Researcher: The most distinctive residue on this target is a serine in a short Asp-Ser-Leu stretch, the spot where acyl carrier proteins carry their phosphopantetheine arm. The target is an acyl carrier protein from Phycisphaerae, and the binder is a nanobody. What are the two chains?

Modeller: These are the chains, and each is numbered straight along the sequence as shown, not by an antibody scheme.
Target sequence: MRDDSPSPEPEAKRPGLKLAQGHATIEAQPPRRRAGSSYRRRTDVTEAEIEAKVIDIVAEQMGVDKSEITRETNFTNDLNADSLDTVELVMEFEDEFETSIPDEEAEKIQTVGQAIEYICKAAGNKG
Starting nanobody: DVQLQASGGGSVQAGGSLRLSCVASQNLPPSTFVGWYRQVPGSQRERVALIGGDRRAFAGSVEGRFTISRDNAKNSIYLQMNNLKPEDSAVYYCRAKLYGPYWGQGTQVTVSS

Predicted complex (target, then binder):
Amino acid sequence: MRDDSPSPEPEAKRPGLKLAQGHATIEAQPPRRRAGSSYRRRTDVTEAEIEAKVIDIVAEQMGVDKSEITRETNFTNDLNADSLDTVELVMEFEDEFETSIPDEEAEKIQTVGQAIEYICKAAGNKG
Amino acid sequence: DVQLQASGGGSVQAGGSLRLSCVASQNLPPSTFVGWYRQVPGSQRERVALIGGDRRAFAGSVEGRFTISRDNAKNSIYLQMNNLKPEDSAVYYCRAKLYGPYWGQGTQVTVSS
């Protein structure tokens, strides 16, 4: 119903995502199967939160249902994003996640999953 | 606080030119992402042109006719509108995402046939 209207409430506070700085990399996928190393799911929660926010942004910006979006969703081919859509998505990601995406890196981001991967790497820069 | 203000609108004949200004009251970081938008009464607001760092993008309806530039010394972003058409008539706004959903009053552009 009413996500069309701009909220009258300004953002008075930083995003409450202090957890976004998790060690979000699943650097190799095998380690998640072992108990033992400092595996705790904080990394999974942080990555899952980044993914949820990216999907929210894409759904709202492109006017599609979140259920239509997967990591393989291509902005241009699947969502018909034009150059304005892609630049604005990058701006929204930079704002939401307080990160900078150089133009050369932005050109490589063609799918939702690629956006998530870049943002996770930028947040942790350890993975 | 209001950080960005659009101005420079006016009336011109078709084929004419106008330059709109988006002025910040404080220093803008050089890579600040700013969008120009326009709206006619009864229609949805549409994006016109975006600038972020060195990257620029334009709506198809204005590509080749509009250009966008940044003057960091004056905390200003300019939209140069050439070969104006009556369908370009609208209220024009500038906005940076970091300021939330504030749109301000904008500046009226009227292009007569």
């Amino acid at each position: 119903m009413r996500d069309d209207s701009p909220s009258p409430e300004p953002e008075a506070k930083r995003p409450g995502l202090k957890l976004a700085q998790g060690h979000a990399t699943i650097e190799a996928q095998p380690p998640r199967r072992r108990a033992g190393s400092s595996y705790r799911r904080r990394t999974d929660v942080t990555e899952a939160e980044i993914e949820a926010k990216v999907i929210d942004i894409v759904a709202e910006q492109m006017g599609v249902d979140k259920s239509e979006i997967t990591r393989e969703t291509n902005f241009t081919n699947d969502l018909n994003a034009d150059s304005l859509d892609t630049v604005e998505l990058v701006m929204e990601f930079e704002d939401e996640f307080e990160t900078s995406i150089p133009d050369e890196e932005a050109e490589k981001i063609q799918t939702v999953g690629q956006a998530i991967e870049y943002i996770c790497k930028a947040a942790g820069n350890k993975g | 606080d209001v950080q960005l203000q659009a101005s420079g609108g006016g009336s011109v004949q078709a084929g004419g030119s106008l330059r709109l200004s988006c002025v910040a009251s404080q220093n803008l970081p050089p890579s600040t992402f700013v969008g120009w938008y326009r709206q006619v009464p009864g229609s949805q607001r549409e994006r016109v042109a975006l600038i972020g760092g060195d990257r620029r993008a334009f709506a198809g309806s204005v590509e080749g006719r509009f250009t966008i530039s940044r003057d960091n010394a004056k905390n200003s972003i300019y939209l140069q509108m050439n070969n104006l058409k009556p369908e370009d008539s609208a209220v024009y706004y500038c906005r940076a995402k970091l300021y939330g959903p504030y749109w301000g009053q904008g500046t009226q552009v009227t292009v007569s046939s």
The serine is target S83. Around it lie L84, V87, V90 and M91, which are greasy, and D85, E88, E94, D95 and D103, which are acidic. In the starting model, binder F33 sits against E88 and M91, L50 against L84 and E88, and R47 forms salt bridges with D85 and E88. No lab measurement stands behind any of this: the structures are computed, and each effect is called from how a structure prediction model scores the interface.

Researcher: The first step pairs D54→G with A57→G, both in CDR2. In the parent, here the starting design, D54 only grazes target D103, while A57 rests on L84. What happens?

Modeller: Predicted binding is weaker, so the parent stays. The model no longer settles on a reliable pose, which leaves no new contacts to read. Two glycines may make the loop too flexible, but the pair doesn't show which substitution matters.

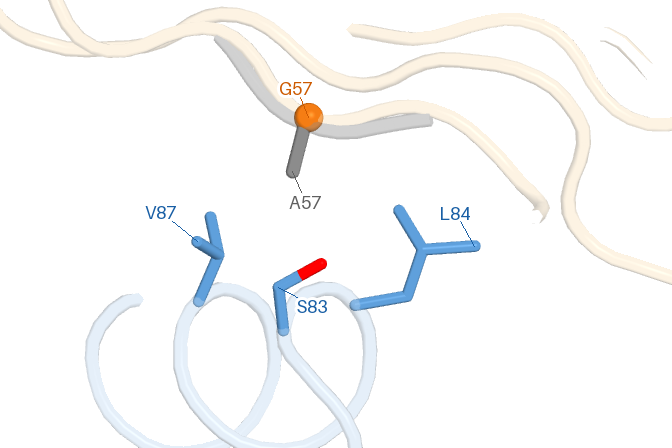
Close-up of A57→G with the variant laid onto the parent's pose: old side chain gray, new one orange, target residues S83, L84 and V87 blue. Dashes in these pictures mark polar contacts in a single prediction; some don't hold up in repeat predictions, and the text doesn't count them.

Researcher: Next, A57→G returns, this time with Y99→R in CDR3. A57 still rests on L84, and Y99 has no steady contact with the target. Does the new partner matter?

Modeller: Predicted affinity is much higher, and both substitutions carry forward into the parent. The nanobody shifts. G57 now lightly touches S83, L84 and V87, the backbone of F58 hydrogen-bonds to S83, and K97 gains a salt bridge with D95. R99 itself touches nothing steadily. Its added positive charge may suit such an acidic target, though the pair can't be separated.

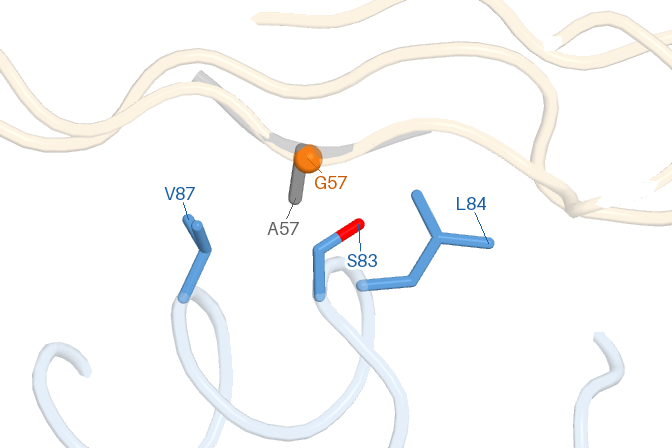
Close-up of A57→G with the old binder laid onto the new pose, showing target residues S83, L84 and V87.

Researcher: This step combines D54→N and R95→Q. D54 sits close to D103, two negative charges side by side, and R95 in CDR3 has no steady contact. Does removing one of those charges pay?

Modeller: Not in this pairing: predicted binding is far weaker, and the parent is kept. N54 does hydrogen-bond to D103, through both its side chain and its backbone. But the pose moves, and K97 loses its salt bridge with D95. That lost charge pairing probably outweighs the new hydrogen bonds, and either substitution could be the cause.

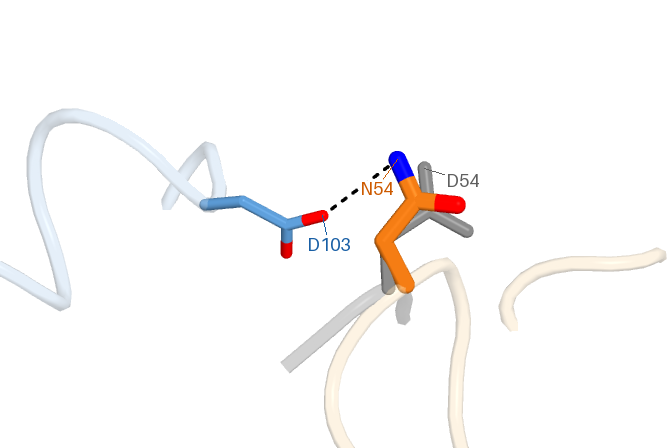
Close-up of D54→N beside target residue D103.

Researcher: Now R55→Y in CDR2, together with R95→T. R55 is busy: it lies against V90 and D103, forms salt bridges with E94 and D103, and its side chain hydrogen-bonds to the backbone of I101. R95 still has no steady contact.

Modeller: The pair is expected to hurt badly, and the parent stands. No dependable pose emerges. Tyrosine can't replace arginine's positive charge between two acids, which is the likeliest reason, although R95→T may contribute.

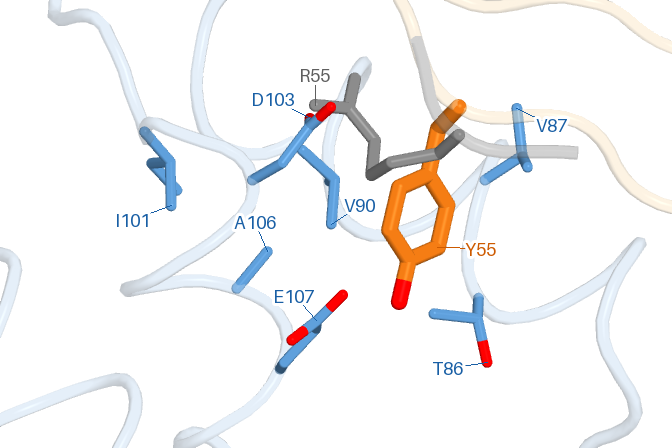
Close-up of R55→Y, with target residues T86, V87, V90, I101, D103, A106 and E107.

Researcher: G52→M and F58→L come next, both in CDR2. G52 just brushes V87, and F58 hydrogen-bonds to S83 through its backbone. Would a greasy side chain at 52 find a home?

Modeller: It finds neighbors, yet predicted affinity is lower and the parent is unchanged. M52 lies against V90 and M91, L58 keeps the backbone hydrogen bond to S83, and L50 reaches V87 after a shift in pose. The contacts don't explain the loss.

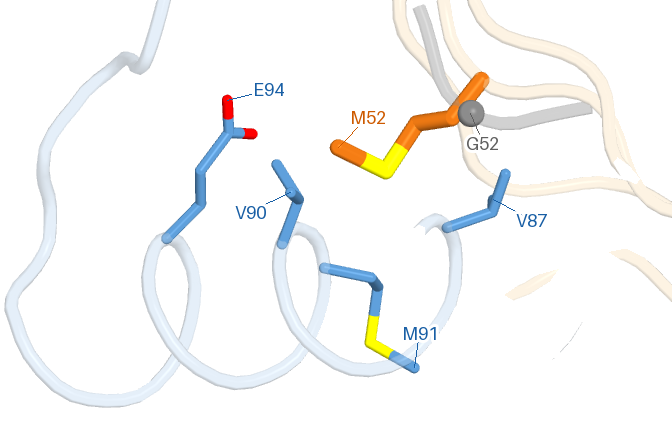
Close-up of G52→M, with target residues V87, V90, M91 and E94.

Researcher: What about R56→N with G57→E? R56 lightly touches S83 and V87, and G57 lightly touches S83, L84 and V87.

Modeller: Predicted binding is much weaker, so neither substitution is kept. The binding pose becomes unreliable. Glutamate brings bulk to a spot where glycine sits close to the target, a plausible cause, but losing R56 could matter too.

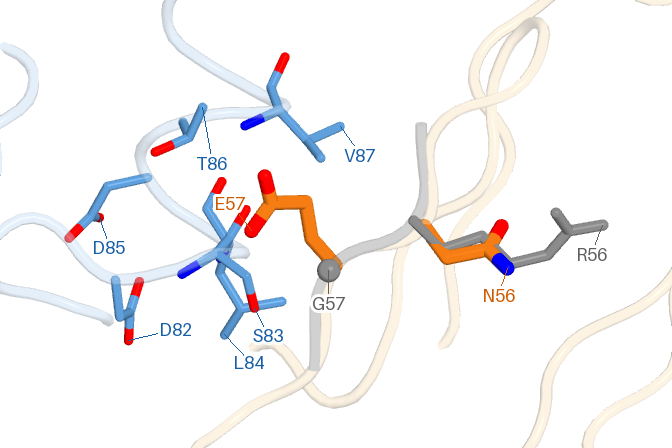
Close-up of R56→N and G57→E laid onto the parent's pose, with target residues D82, S83, L84, D85, T86 and V87.

Researcher: R55 changes again, to N, alongside F58→T. The arginine still has its salt bridges to E94 and D103 and its hydrogen bond to the backbone of I101. F58 still offers S83 its backbone. Is a smaller polar residue enough at 55?

Modeller: The prediction says no for the pair: a large drop in expected affinity, with the parent retained. Once more the model can't place the nanobody with confidence. Asparagine is polar but uncharged, so it can't form those salt bridges. How much F58→T adds is unknown.

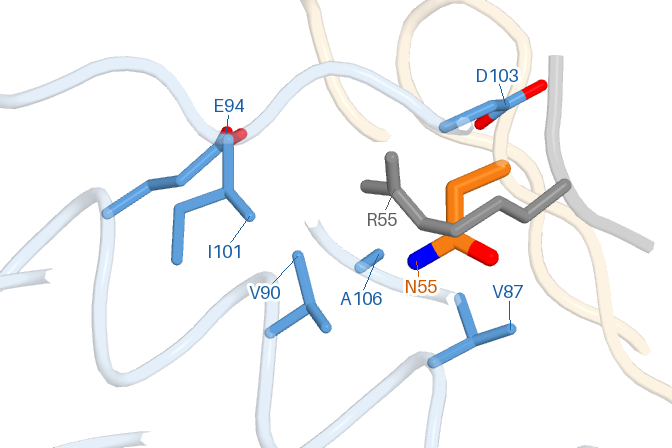
Close-up of R55→N, with target residues V87, V90, E94, I101, D103 and A106.

Researcher: If the surface is acidic, a lysine might suit position 57. This step makes G57→K with Y102→F. G57 has its light touches on S83, L84 and V87, and Y102 in CDR3 has no steady contact.

Modeller: The pair is expected to hurt severely, and the parent remains. There is no trustworthy pose to inspect. Lysine has the favorable charge where glutamate had the unfavorable one, and both pairs fail, so size is the likelier problem at 57. Y102→F leaves some doubt.

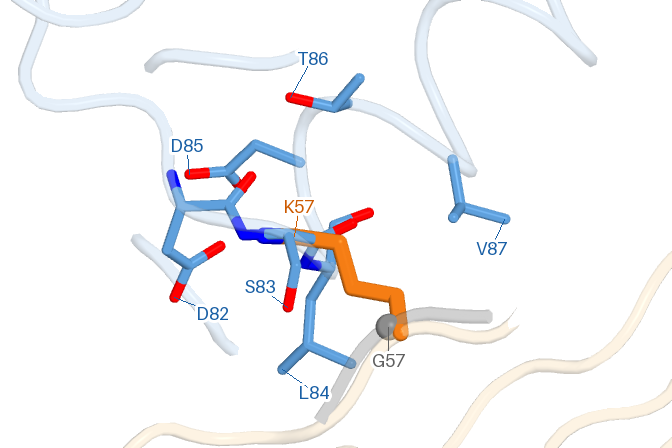
Close-up of G57→K laid onto the parent's pose, with target residues D82, S83, L84, D85, T86 and V87.

Researcher: Then F58→Y with P101→V. F58 makes its backbone hydrogen bond to S83, and P101 in CDR3 has no steady contact.

Modeller: Predicted affinity is essentially unchanged, so the parent stays as it is. The pose shifts a little, Y58 keeps the backbone hydrogen bond to S83, and V101 still touches nothing steadily. Tyrosine is aromatic like phenylalanine, which may be why the swap is tolerated.

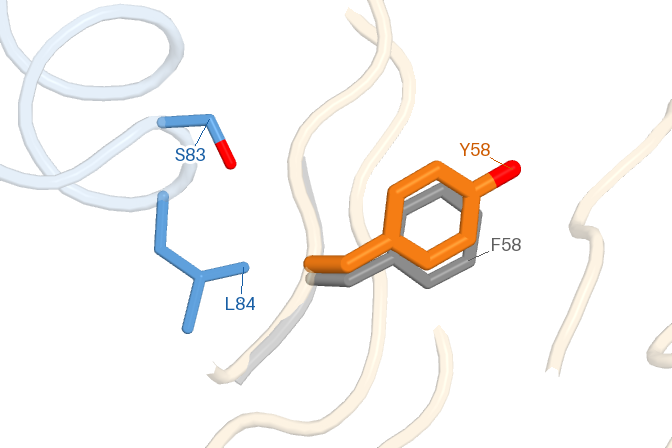
Close-up of F58→Y, with target residues S83 and L84.

Researcher: The next step moves to CDR1, with S31→K and V34→M. Neither old residue has a steady contact with the target. Can substitutions away from the interface do anything?

Modeller: Here they seem to: predicted binding is stronger, and both join the parent. Yet K31 and M34 make no steady contact either, and K97 even stops resting on M91 as the pose shifts. The contacts don't explain the gain. One more positive charge facing an acidic protein may help from a distance.

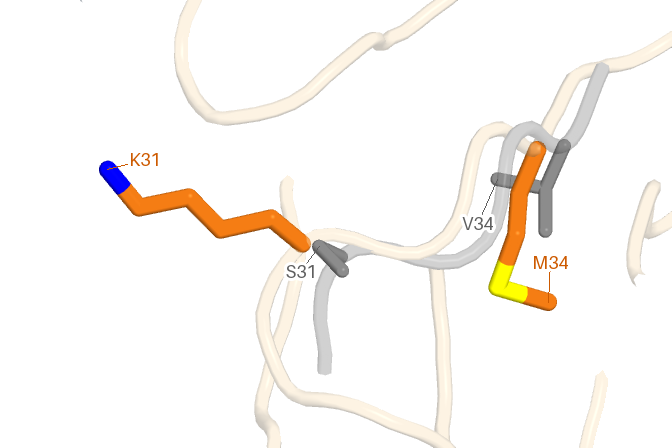
Close-up of S31→K and V34→M, with no target residue close enough to be drawn.

Researcher: Now two prolines in CDR2, I51→P and G52→P. I51 grazes V87, and G52 grazes V87 and D103.

Modeller: Predicted affinity falls sharply, and the parent is kept. The model loses its hold on the pose. Proline stiffens a backbone, so the pair may prevent the loop from taking the shape it needs.

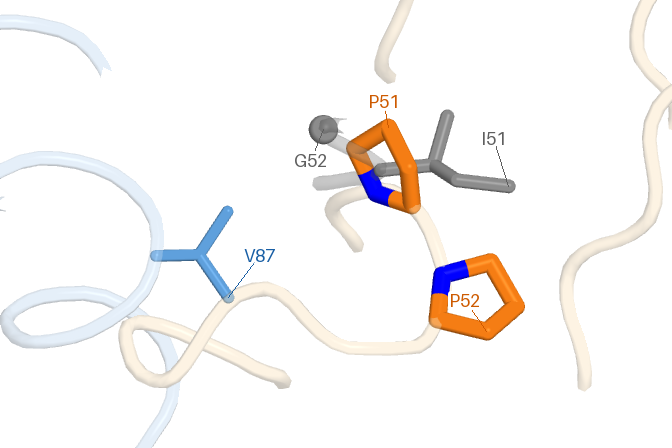
Close-up of I51→P and G52→P laid onto the parent's pose, with target residue V87.

Researcher: Position 52 again: G52→H, with P101→N. The glycine offers only light touches to V87 and D103, and P101 has no steady contact.

Modeller: This pair is expected to help, and both substitutions enter the parent. H52 lies against V90, M91 and E94 and hydrogen-bonds to E94. Elsewhere, R95 gains a salt bridge with E88, R55 reaches V87, and K97 rests on M91 again. N101 has no steady contact. Histidine's polar link to an acid, which methionine couldn't make, is a likely reason, though P101→N isn't ruled out as a contributor.

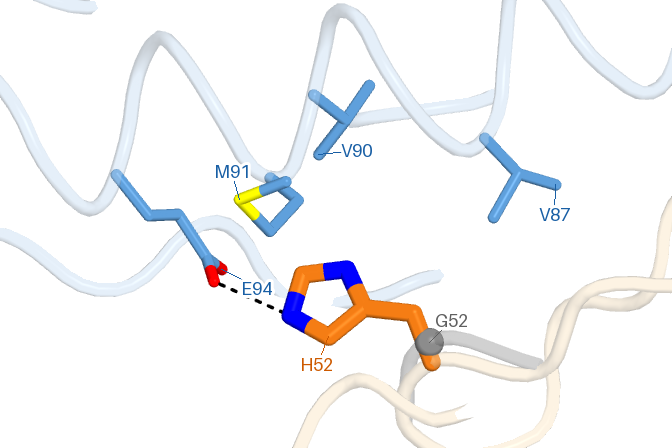
Close-up of G52→H with the old binder laid onto the new pose, showing target residues V87, V90, M91 and E94.

Researcher: F33→Y and R56→Q follow. F33 in CDR1 sits against V87, E88 and M91, and R56 lightly touches S83 and V87. Is a hydroxyl on the ring harmless?

Modeller: Predicted binding is weaker, so the parent holds. Y33 keeps all three neighbors and Q56 keeps its light touches, but R55 lets go of V87 and R95 loses its salt bridge with E88. The lost charge pairing may account for the drop, and the pair doesn't say which substitution causes it.

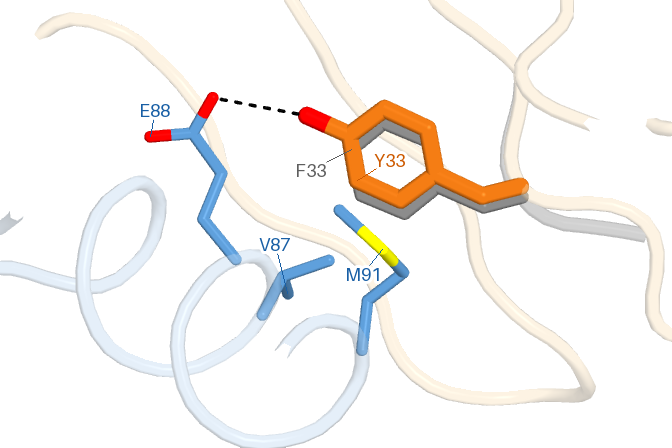
Close-up of F33→Y, with target residues V87, E88 and M91.

Researcher: Next is a charge reversal, R55→E, with N101→G. R55 now hydrogen-bonds to the backbone of T86 and lies against V87, V90, D103 and A106. N101 has no steady contact.

Modeller: The pair is expected to hurt a great deal, and the parent is unchanged. The nanobody takes up a different pose, in which E55 hydrogen-bonds to S83 and G101 just grazes E94. A negative side chain is probably repelled by the acids around R55's old place.

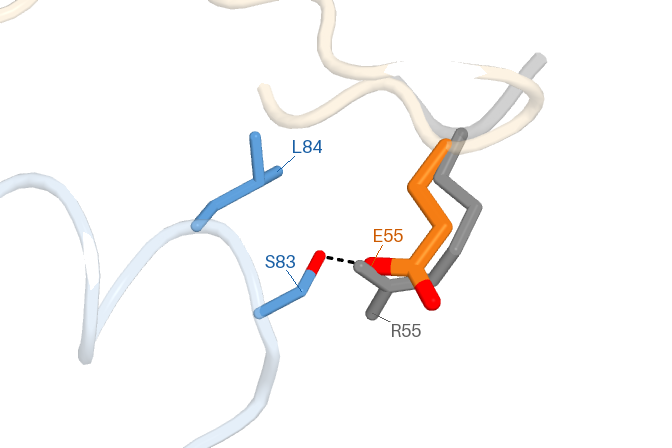
Close-up of R55→E with the old binder laid onto the new pose, showing target residues S83 and L84.

Researcher: F33→V comes with F58→I. F33 still touches V87, E88 and M91, and F58 still hydrogen-bonds to S83 through its backbone.

Modeller: Predicted affinity is far lower, and neither is carried forward. V33 reaches only M91, while I58 keeps its backbone hydrogen bond. K31 and R55 both gain salt bridges with E94, but H52 loses V90 and D54 loses its backbone hydrogen bond to D103. Valine is probably too small to fill the place of the aromatic ring.

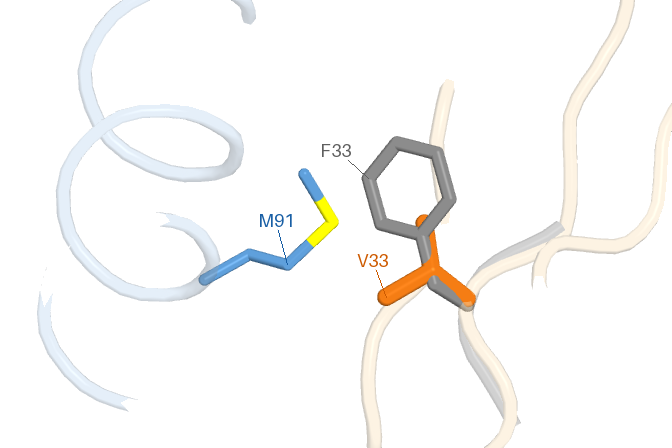
Close-up of F33→V with the old binder laid onto the new pose, showing target residue M91.

Researcher: What do R56→P and A59→L do? R56 lightly touches S83 and V87, and A59 grazes L84.

Modeller: Predicted binding is much weaker, so the parent stays. P56 and L59 both end up without steady contact. H52 loses V90, and R55 loses V87 and V90. The stiff proline or the bulkier leucine may be disturbing CDR2, and the pair can't tell them apart.

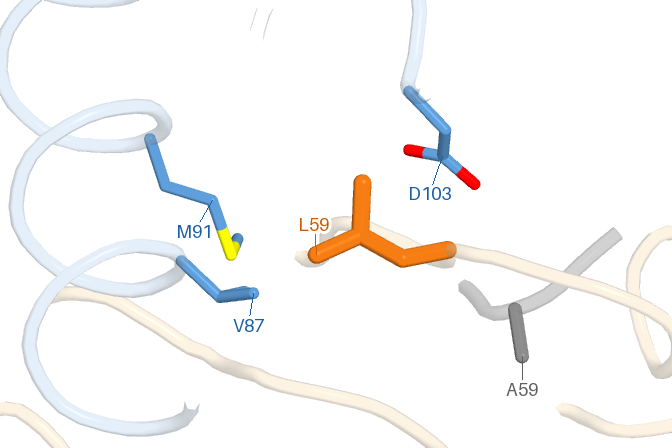
Close-up of A59→L with the old binder laid onto the new pose, showing target residues V87, M91 and D103.

Researcher: And F33→I with L50→V? F33 has the same three neighbors, and L50 sits against L84.

Modeller: A large loss is predicted, and the parent is retained. I33 keeps only M91, V50 touches L84 and V87, and R47 now leans on E88. H52 loses V90, and D54 again loses its backbone hydrogen bond to D103. As with valine, a side chain without a ring covers less at 33, though L50→V may share the blame.

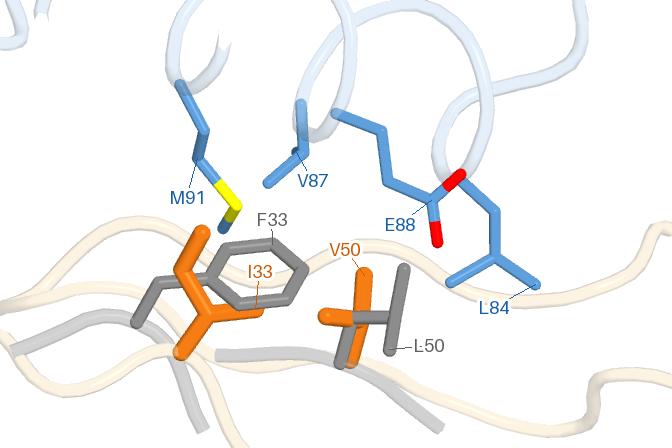
Close-up of F33→I and L50→V, with target residues L84, V87, E88 and M91.

Researcher: Where does that leave the design?

Modeller: The best design is the parent from the step that brought in H52 and N101. It carries S31→K, V34→M, G52→H, A57→G, Y99→R and P101→N, and its predicted affinity is much higher than the starting design's.
Final nanobody: DVQLQASGGGSVQAGGSLRLSCVASQNLPPKTFMGWYRQVPGSQRERVALIHGDRRGFAGSVEGRFTISRDNAKNSIYLQMNNLKPEDSAVYYCRAKLRGNYWGQGTQVTVSS

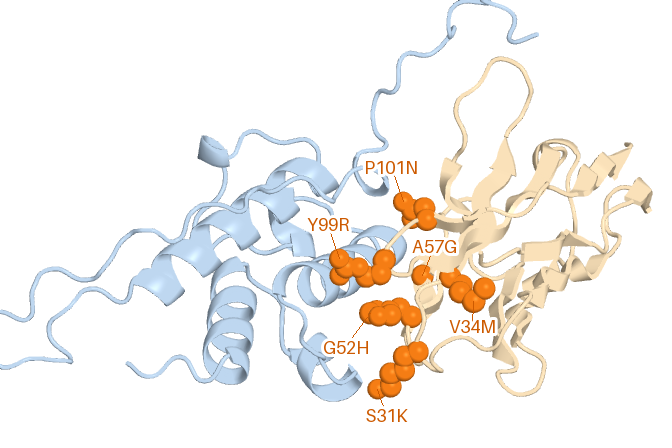
The whole final complex, target pale blue and binder pale orange, with the side chains that differ from the start as orange spheres.

Researcher: So what does this target want from a binder?

Modeller: The predictions favor positive and polar side chains for its acids, and a few well-placed greasy ones for the patch formed by L84, V87, V90 and M91.

At 55, keep arginine: tyrosine, asparagine and glutamate all come with large predicted losses, each time beside a second substitution. At 33, favor phenylalanine. Valine and isoleucine lose contacts, and even tyrosine comes with a weaker prediction. At 52, histidine looks best, since it meets both the greasy patch and E94; methionine and proline both sit in losing pairs.

At 57, stay small. Glycine is in the best design, while glutamate and lysine both fail in their pairs. At 58, the backbone contact with S83 survives several side chains, and tyrosine appears tolerated. L50 is best left alone on present evidence, as are D54 and R56, whose replacements all appear in losing pairs.

R47, K97 and R95 supply positive charge toward D85, E88 and D95. The first two are never varied, so their value is inferred from contacts alone, while both replacements of R95 come in losing pairs. The gains that arrive with K31 and R99 hint that extra positive charge helps even without steady contact, but neither is tested alone.

Avoid negative charge near E94 and D103, bulk at 57, and prolines in CDR2.